# A nanobody against a Gordonia DUF4352 protein

The target is a DUF4352 domain-containing protein from Gordonia, possibly a single domain of it: MSDGAAGSFVVTSVETGIPAVGDYFTDTAQGAYTIITVTVTNTSNHSIDFNASEQHVRDASNRVFRVDGSATSLASDGDAGWFNDINPGNSVTVRLVFDMPKGSMPATIALRASGGRPALVALQ

The starting binder is a nanobody, numbered sequentially along its chain: QVKLQESGGGLVQPGGSLRLSCASSVPVSSIFRMGWYRQAPGKQRELVAGIDYSGYTPYADSVKGRFTISRDDAKNTVFLQMNSLTTEDTAVYYCNALRGRDGGFEKYWGQGTQVTVSS

Structure prediction before any mutation:
Amino acid sequence: MSDGAAGSFVVTSVETGIPAVGDYFTDTAQGAYTIITVTVTNTSNHSIDFNASEQHVRDASNRVFRVDGSATSLASDGDAGWFNDINPGNSVTVRLVFDMPKGSMPATIALRASGGRPALVALQ
Amino acid sequence: QVKLQESGGGLVQPGGSLRLSCASSVPVSSIFRMGWYRQAPGKQRELVAGIDYSGYTPYADSVKGRFTISRDDAKNTVFLQMNSLTTEDTAVYYCNALRGRDGGFEKYWGQGTQVTVSS
């Protein structure tokens, strides 16, 4: 439980330029979706939470984007939810969806657990 | 937590009808989207029919005209009326709900109900 991040974060995938997510219930981006897959590991000795609503992306122009709740819910799978409680030593993998202007380049993601200080991760 | 309980499955002859029910532990009027999925042996789970908060009801092409999804807010229940059943409709049918939580949506699944179409 550090004052920067309560967990360890690994970005395992960045997908850009995605026009829609879902099946018969589809969400269509106003711009284009960026889907960022993150593995969150609780490195502390107590339970932490990882709430998708607290995660932010900045593009190359330093504009800030919040997670798209509906699109993220449609893209979610497996054990991960919108709200994730993580016991010590455990990990979850979460897909986060952001509606970003077409052609915008995601540059960094600010990731935080349990309301702590965000960890900044470069996106390539 | 939202609990979903399916019922109404069973054995039916081709051309017959079944009505599936999905009872919700919370008001269905508070649920953003609900739907019926099915999974046949050896196949991936697929959406059959959905209903959202506004009453929009998308259907898989394979069931259009034969299946009707509806909801009854007073009973906290979503229904799937299945008519003109064929052996291709044999599957476990699952109810699904997306409910709002802290700026996004959480998914919930029922345990499933078996539908078998056989002569």

Every structure and binding outcome here is computed, and none is measured.

## CDR3 and its neighbouring loops

Trial 1. Does Y56H/R101W/F105W/K107P reduce the binder's predicted affinity for the target?

Result: No, affinity seems to increase, and this variant becomes the parent sequence. The pose shifts. In the binder's CDR3, Lys107 had hydrogen-bonded to the backbone of target Ser73 and Ser76, whereas Pro107 rests against target Asp79, Ala80 and Trp82. Phe105 lay along the target helix at Gly69, Ser70 and Ser73; Trp105 keeps Gly69 and bonds through its backbone to target Ser53. Binder Trp101 gives up arginine's contacts with target Trp82 and Phe83, and His56 only grazes target Phe25, where tyrosine sat firmly.

Elsewhere, binder Arg33 trades a salt bridge with target Asp27 for a hydrogen bond to Ser70, binder Asp102 loses its hydrogen bonds, and framework Tyr37 and Arg45 reach target Asp77. The gain may reflect the new seating as a whole.

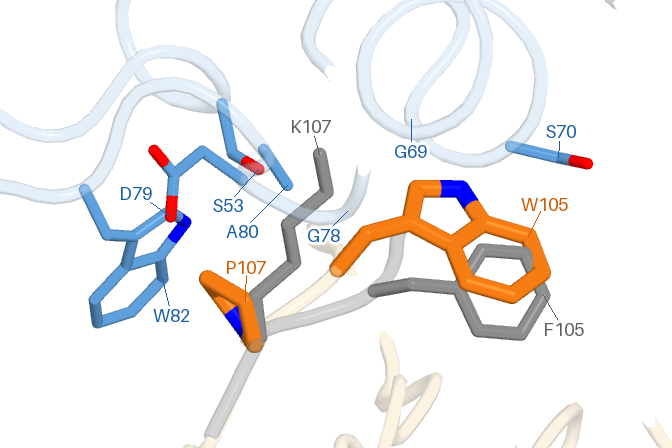
F105W/K107P near target Ser53, Gly69 and Trp82, with the old binder laid onto the new pose, old side chains gray, new ones orange and target residues blue. Each close-up shows one of several predicted models, with close polar atoms joined by dashes; the text follows the consensus of the predictions, so the two can differ.

Trial 2. Is F32L/W105L predicted to improve on the parent sequence?

Result: No, it is a large step backward, with no reliable pose. In the parent, binder Phe32 in CDR1 lies against target Ser70 and Trp105 against target Gly69. Glycine leaves the helix surface exposed, which may suit a flat ring better than a branched leucine, though either mutation could be responsible.

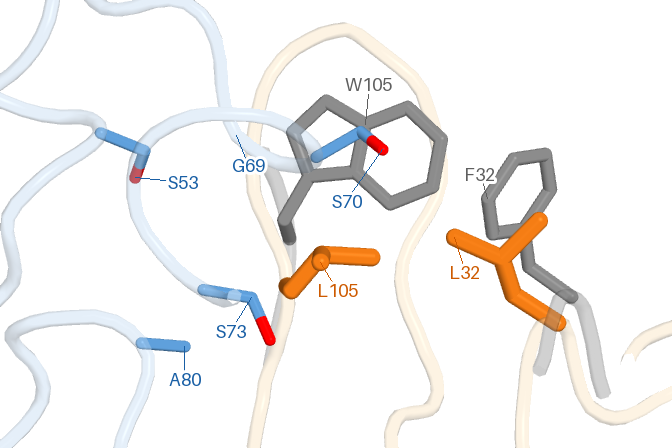
F32L/W105L near target Ser53, Gly69 and Ser70.

Trial 3. How does P58L/W105Q affect the computed favourability of binding?

Result: It goes down sharply, and the binder finds no convincing placement. Binder Pro58 in CDR2 sits against target Tyr24 and Phe25, where leucine may be too bulky. Glutamine at 105 could still offer a backbone bond to target Ser53, but has no ring to cover Gly69.

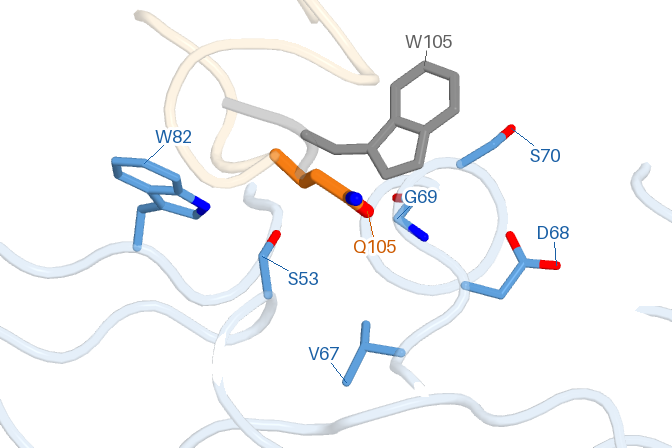
W105Q, laid onto the parent's pose, near target Ser53, Gly69 and Ser70.

Trial 4. How does predicted binding shift, if at all, with G50D/W101Y?

Result: It shifts far downward, leaving the pose uncertain. Binder Trp101 has no lasting target contact to lose, while Gly50 just brushes target Phe25. A charged aspartate beside that nonpolar ring is the likelier problem, since burying it means stripping away its water.

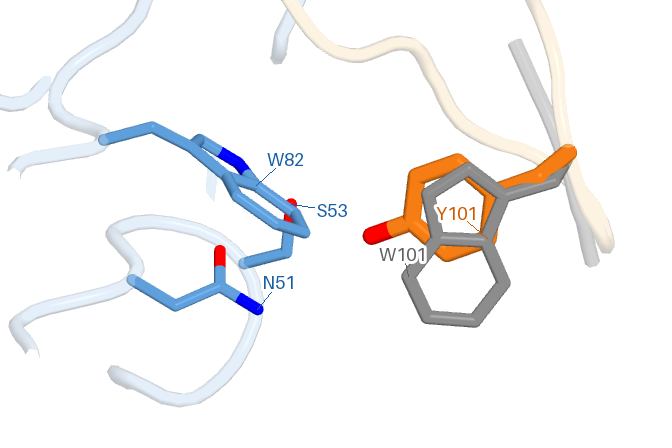
W101Y, laid onto the parent's pose, near target Asn51, Ser53 and Trp82.

Trial 5. Does D52Y/H56Y/W101R/P107K lower the modelled affinity?

Result: Yes, it seems to fall steeply, and no dependable complex emerges. Three mutations restore starting residues, removing among other things binder Pro107's fit against target Asp79, Ala80 and Trp82. The other puts a large ring where binder Asp52 already meets target Phe25. Lost packing and crowding are both plausible causes.

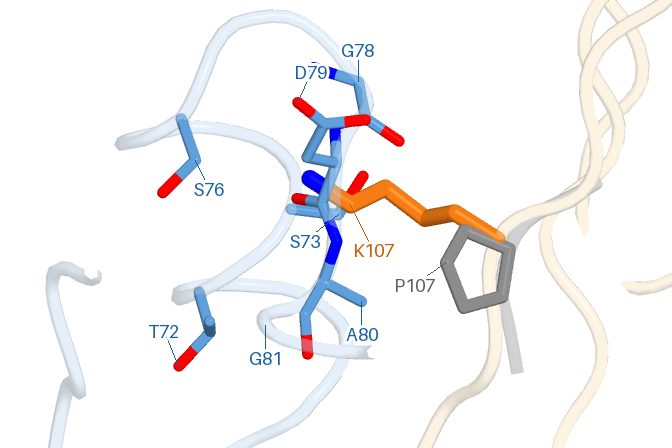
P107K, laid onto the parent's pose, near target Ser73, Ser76, Asp79 and Ala80.

Trial 6. Should we expect R33I/G104H to bind better than the parent sequence?

Result: No, the prediction is much worse, without a settled pose. Binder Arg33 lies against target Phe25 and Leu74 while hydrogen-bonding to Ser70. Isoleucine is shorter, and its side chain cannot make that bond. Histidine also adds bulk where binder Gly104 skims target Ser53, so the blame may be shared.

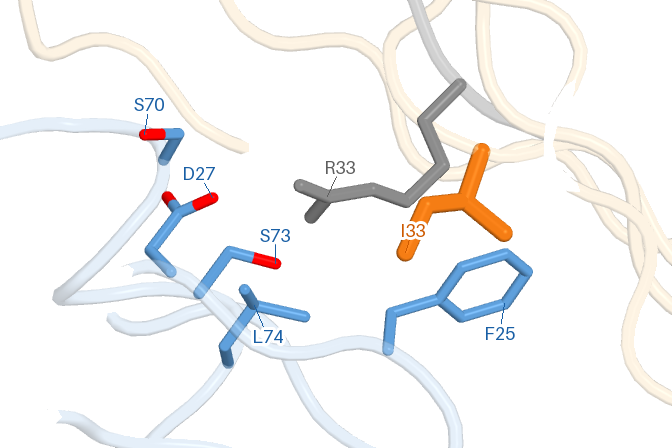
R33I near target Phe25, Ser70 and Leu74.

## CDR2 and the base of CDR3

Trial 7. What does G50L/P58A do to the computed favourability of binding?

Result: It goes up, and both mutations enter the parent sequence. Binder Leu50 presses against target Phe25, which glycine hardly reached. Ala58 keeps proline's contact with Phe25 but not with target Tyr24, which binder Asp61 now meets. Leucine probably fills a gap beside the ring, perhaps with room supplied by the smaller alanine.

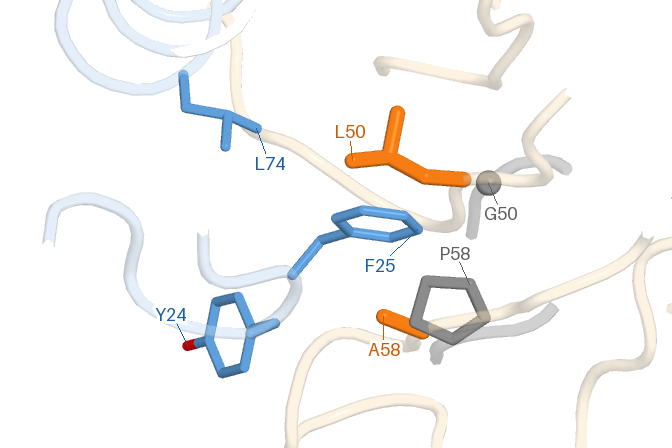
G50L/P58A near target Tyr24, Phe25 and Leu74.

Trial 8. Which way, if either, does T57N/N96H move predicted binding?

Result: It moves upward, and the pair is carried forward. Binder position 57 stays at the fringe of target Phe25. At the base of CDR3, His96 keeps asparagine's hydrogen bond to the backbone of target Gly78 and also lies against that residue. Adding a ring while keeping the bond is the likelier source of the gain.

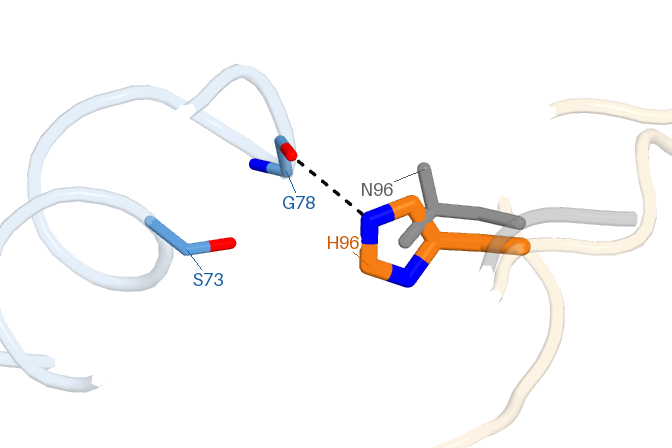
N96H near target Ser73 and Gly78.

Trial 9. Does L50F/W105F weaken predicted affinity?

Result: Yes, it seems to drop greatly, and the binder has no trustworthy pose. Phenylalanine may overfill binder Leu50's space beside target Phe25. It also offers less surface than binder Trp105, which now covers target Gly69 and Ser70, although the starting binder did reach that helix with Phe105.

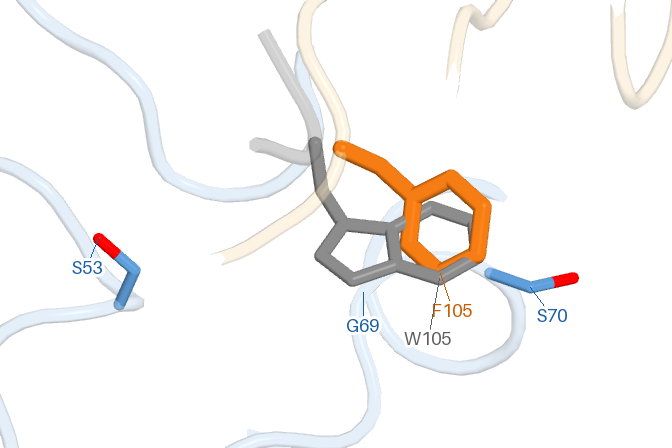
W105F near target Ser53, Gly69 and Ser70.

Trial 10. Is Y59V/G103M a predicted improvement on the parent sequence?

Result: Yes, an improvement, and both mutations are kept. Binder Val59, like the tyrosine before it, only grazes target Tyr24, and neither glycine nor methionine at 103 holds a steady contact. Framework Leu47 even loses its hold on target Tyr24. The contacts do not explain this gain.

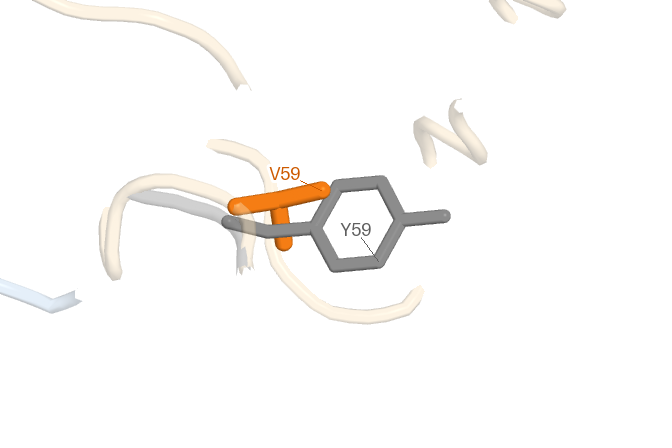
Y59V, with no target residue close enough to be drawn.

Trial 11. How is the modelled favourability of binding affected by V59F/L98V?

Result: It goes down a long way. Binder Phe59 remains marginal to target Tyr24, while Val98 scarcely reaches target Ser73, which leucine rested against. Binder Arg45 loses its backbone partner at target Asp77, His56 slips off target Phe25, and Pro107 off target Ala80. Binder Arg33, Leu47 and Trp105 gain contacts with target Ser73, Tyr24 and Trp82 respectively, apparently without compensating. The shorter side chain at 98 may unsettle the fit.

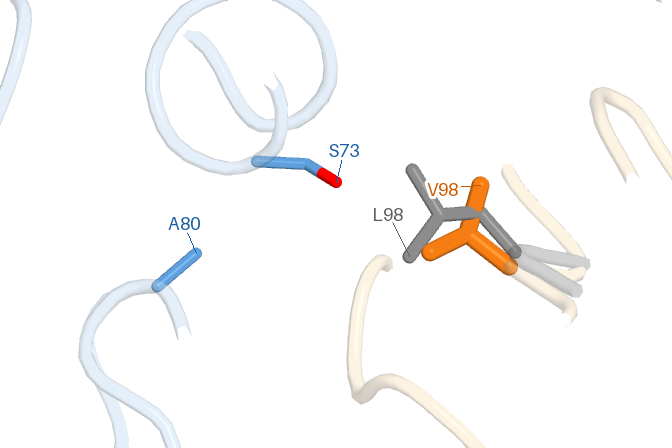
L98V near target Ser73 and Ala80.

## Around target Phe25, Ser70 and Gly78

Trial 12. How does computed binding shift with F32H/D52N?

Result: It shifts downward. Binder Asn52 meets target Phe25 as aspartate did, but His32 largely loses phenylalanine's contact with target Ser70. Binder Arg33 regains its salt bridge with target Asp27, which is evidently not enough. The smaller, more polar ring at 32 may cover the helix less well.

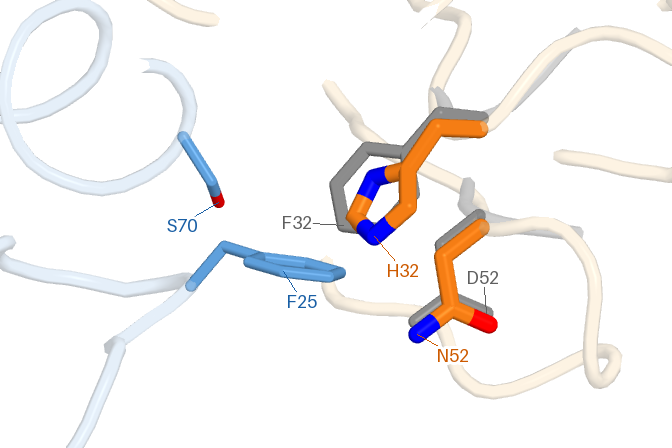
F32H/D52N near target Phe25 and Ser70.

Trial 13. Does L50W/H96D/L98D/W105H reduce the expected affinity?

Result: Yes, it seems to decrease severely, with no credible pose. Binder Trp50 may crowd target Phe25, and His105 offers less cover for target Gly69 and Ser70. Aspartates replace the binder's contacts with target Gly78 and Ser73, bringing negative charge toward a loop that already carries Asp77 and Asp79. These possible costs cannot be separated.

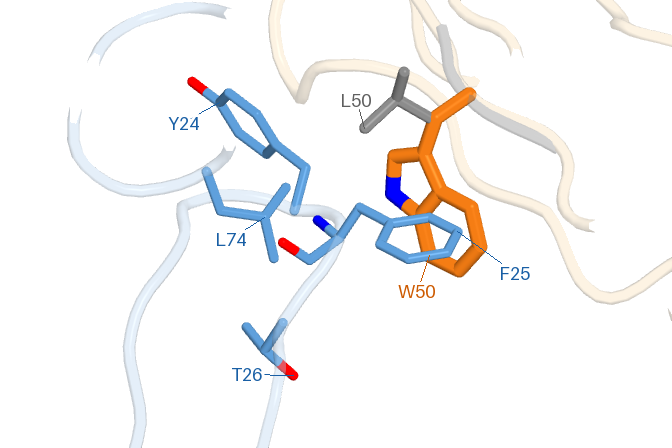
L50W, laid onto the parent's pose, near target Tyr24, Phe25 and Leu74.

Trial 14. Is R33S/L50N/D52G/H96P predicted to outdo the parent sequence?

Result: No, it falls far behind, and its placement is unresolved. Binder Arg33, Leu50 and Asp52 all touch target Phe25, and their replacements are smaller or less suited to a nonpolar ring. Proline at 96 also cannot donate histidine's hydrogen bond to target Gly78. Several supports probably go at once.

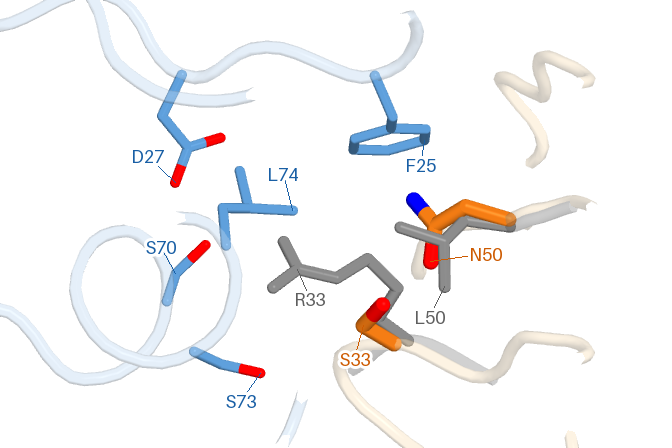
R33S/L50N, laid onto the parent's pose, near target Phe25, Ser70 and Leu74.

Trial 15. What happens to the predicted favourability of binding with F32L/R33Y?

Result: It goes down markedly. Locally little seems amiss: binder Leu32 still meets target Ser70, and Tyr33 keeps arginine's contacts with target Phe25 and Leu74, hydrogen-bonding to Ser70 and now Asp27. However, arginine's bond to the Ser70 backbone is gone, and at target Gly78 binder Tyr37 loses its packing and His96 its hydrogen bond. The mutations may tilt the binder away from that loop.

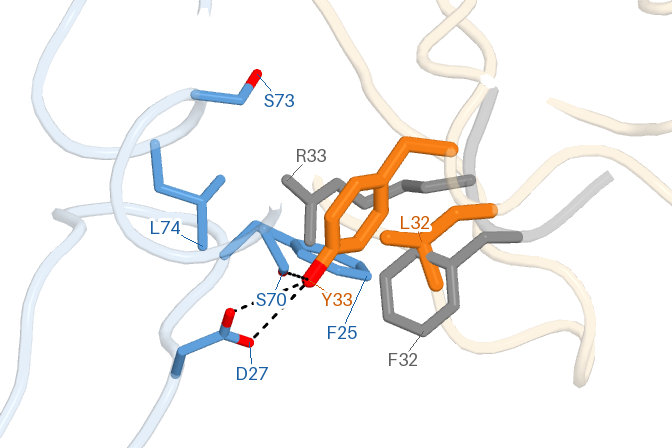
F32L/R33Y near target Phe25, Asp27, Ser70 and Leu74.

Trial 16. Does modelled binding shift with V59Y/H96Q, and in which direction?

Result: It shifts strongly downward. Restored binder Tyr59 only skims target Tyr24. Gln96 keeps the hydrogen bond to target Gly78 but loses the ring's packing. Binder Tyr37 and Arg45 lose their bonds to the backbone of target Gly78 and Asp77, and Leu98 leaves target Ser73. Histidine may help seat this whole region, though the reversal at 59 could also contribute.

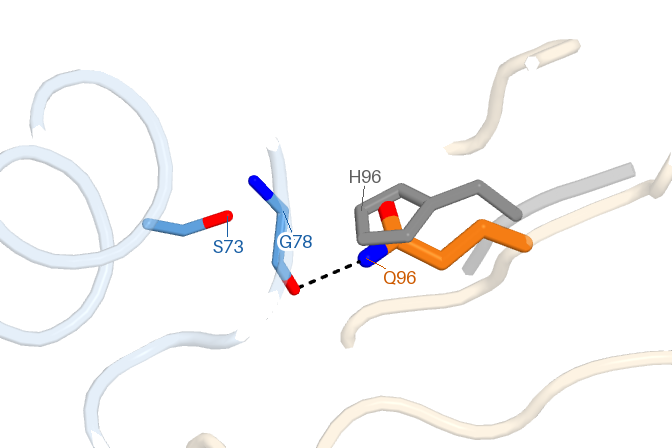
H96Q near target Ser73 and Gly78.

Trial 17. Does L50F/L98G reduce the binder's predicted affinity?

Result: Yes, it seems to decrease greatly, and no pose is well supported. Glycine removes the binder side chain that rests on target Ser73, while phenylalanine again enlarges position 50 beside target Phe25. A cavity, crowding or both could account for the loss.

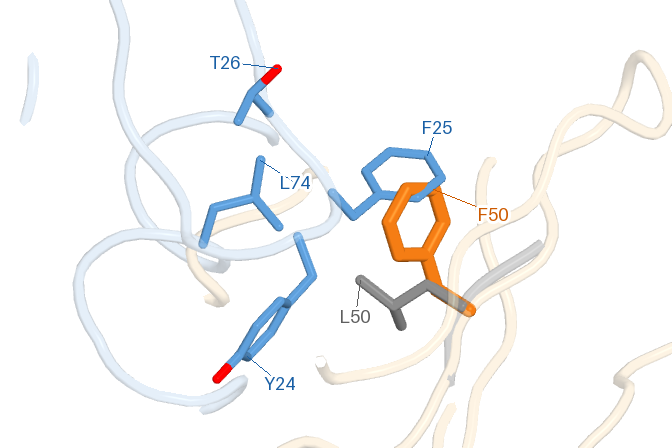
L50F, laid onto the parent's pose, near target Tyr24, Phe25 and Leu74.

## The whole interface

The best design comes from trial 10 and carries G50L/Y56H/T57N/P58A/Y59V/N96H/R101W/G103M/F105W/K107P. It is predicted to bind far better than the start, with a confidently modelled interface.

Its sequence is: QVKLQESGGGLVQPGGSLRLSCASSVPVSSIFRMGWYRQAPGKQRELVALIDYSGHNAVADSVKGRFTISRDDAKNTVFLQMNSLTTEDTAVYYCHALRGWDMGWEPYWGQGTQVTVSS

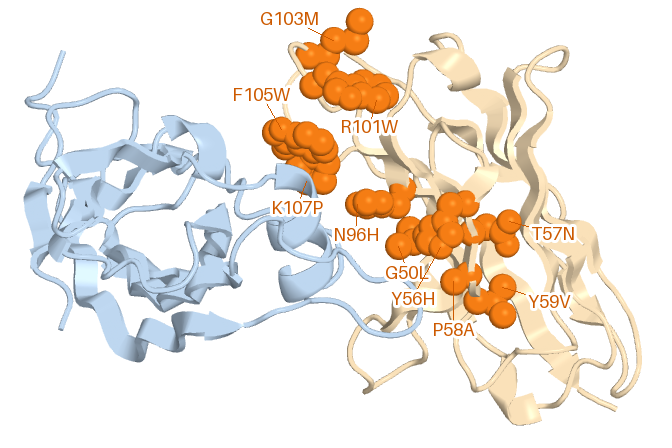
The final complex, with the target pale blue, the binder pale orange and side chains that differ from the start shown as orange spheres.

What does this target want from a binder? Mutations always came in groups, so preferences at single positions remain inferences.

Around target Phe25, the predictions favor close packing by binder Arg33, Leu50, Asp52, His56 and Ala58, with Ala60 and Asp61 against target Tyr24. Position 50 appears to need a medium, nonpolar side chain, as every variant with an aromatic, acidic or amide group there fares much worse.

Along the target helix from Gly69 to Leu74, they favor binder Phe32 on Ser70, a broad tryptophan at 105 over Gly69 and Ser70, and leucine's reach at 98 toward Ser73. Arginine at 33 links this helix to Phe25, combining a long stem for packing with a tip that donates hydrogen bonds.

On the target loop from Asp77 to Trp82, they favor hydrogen-bond donors facing the exposed backbone: binder Tyr37, Arg45 and His96. Arg45 also forms a salt bridge with target Asp79, His96 and Trp109 lie against target Gly78, and Glu106 and the compact, nonpolar Pro107 meet target Trp82.

The predictions argue against crowding or burying charge at binder position 50, shrinking 98 or 105, replacing Phe32, Arg33 or His96, and gaining a local contact at the expense of the hold on the target's Asp77–Gly78 backbone.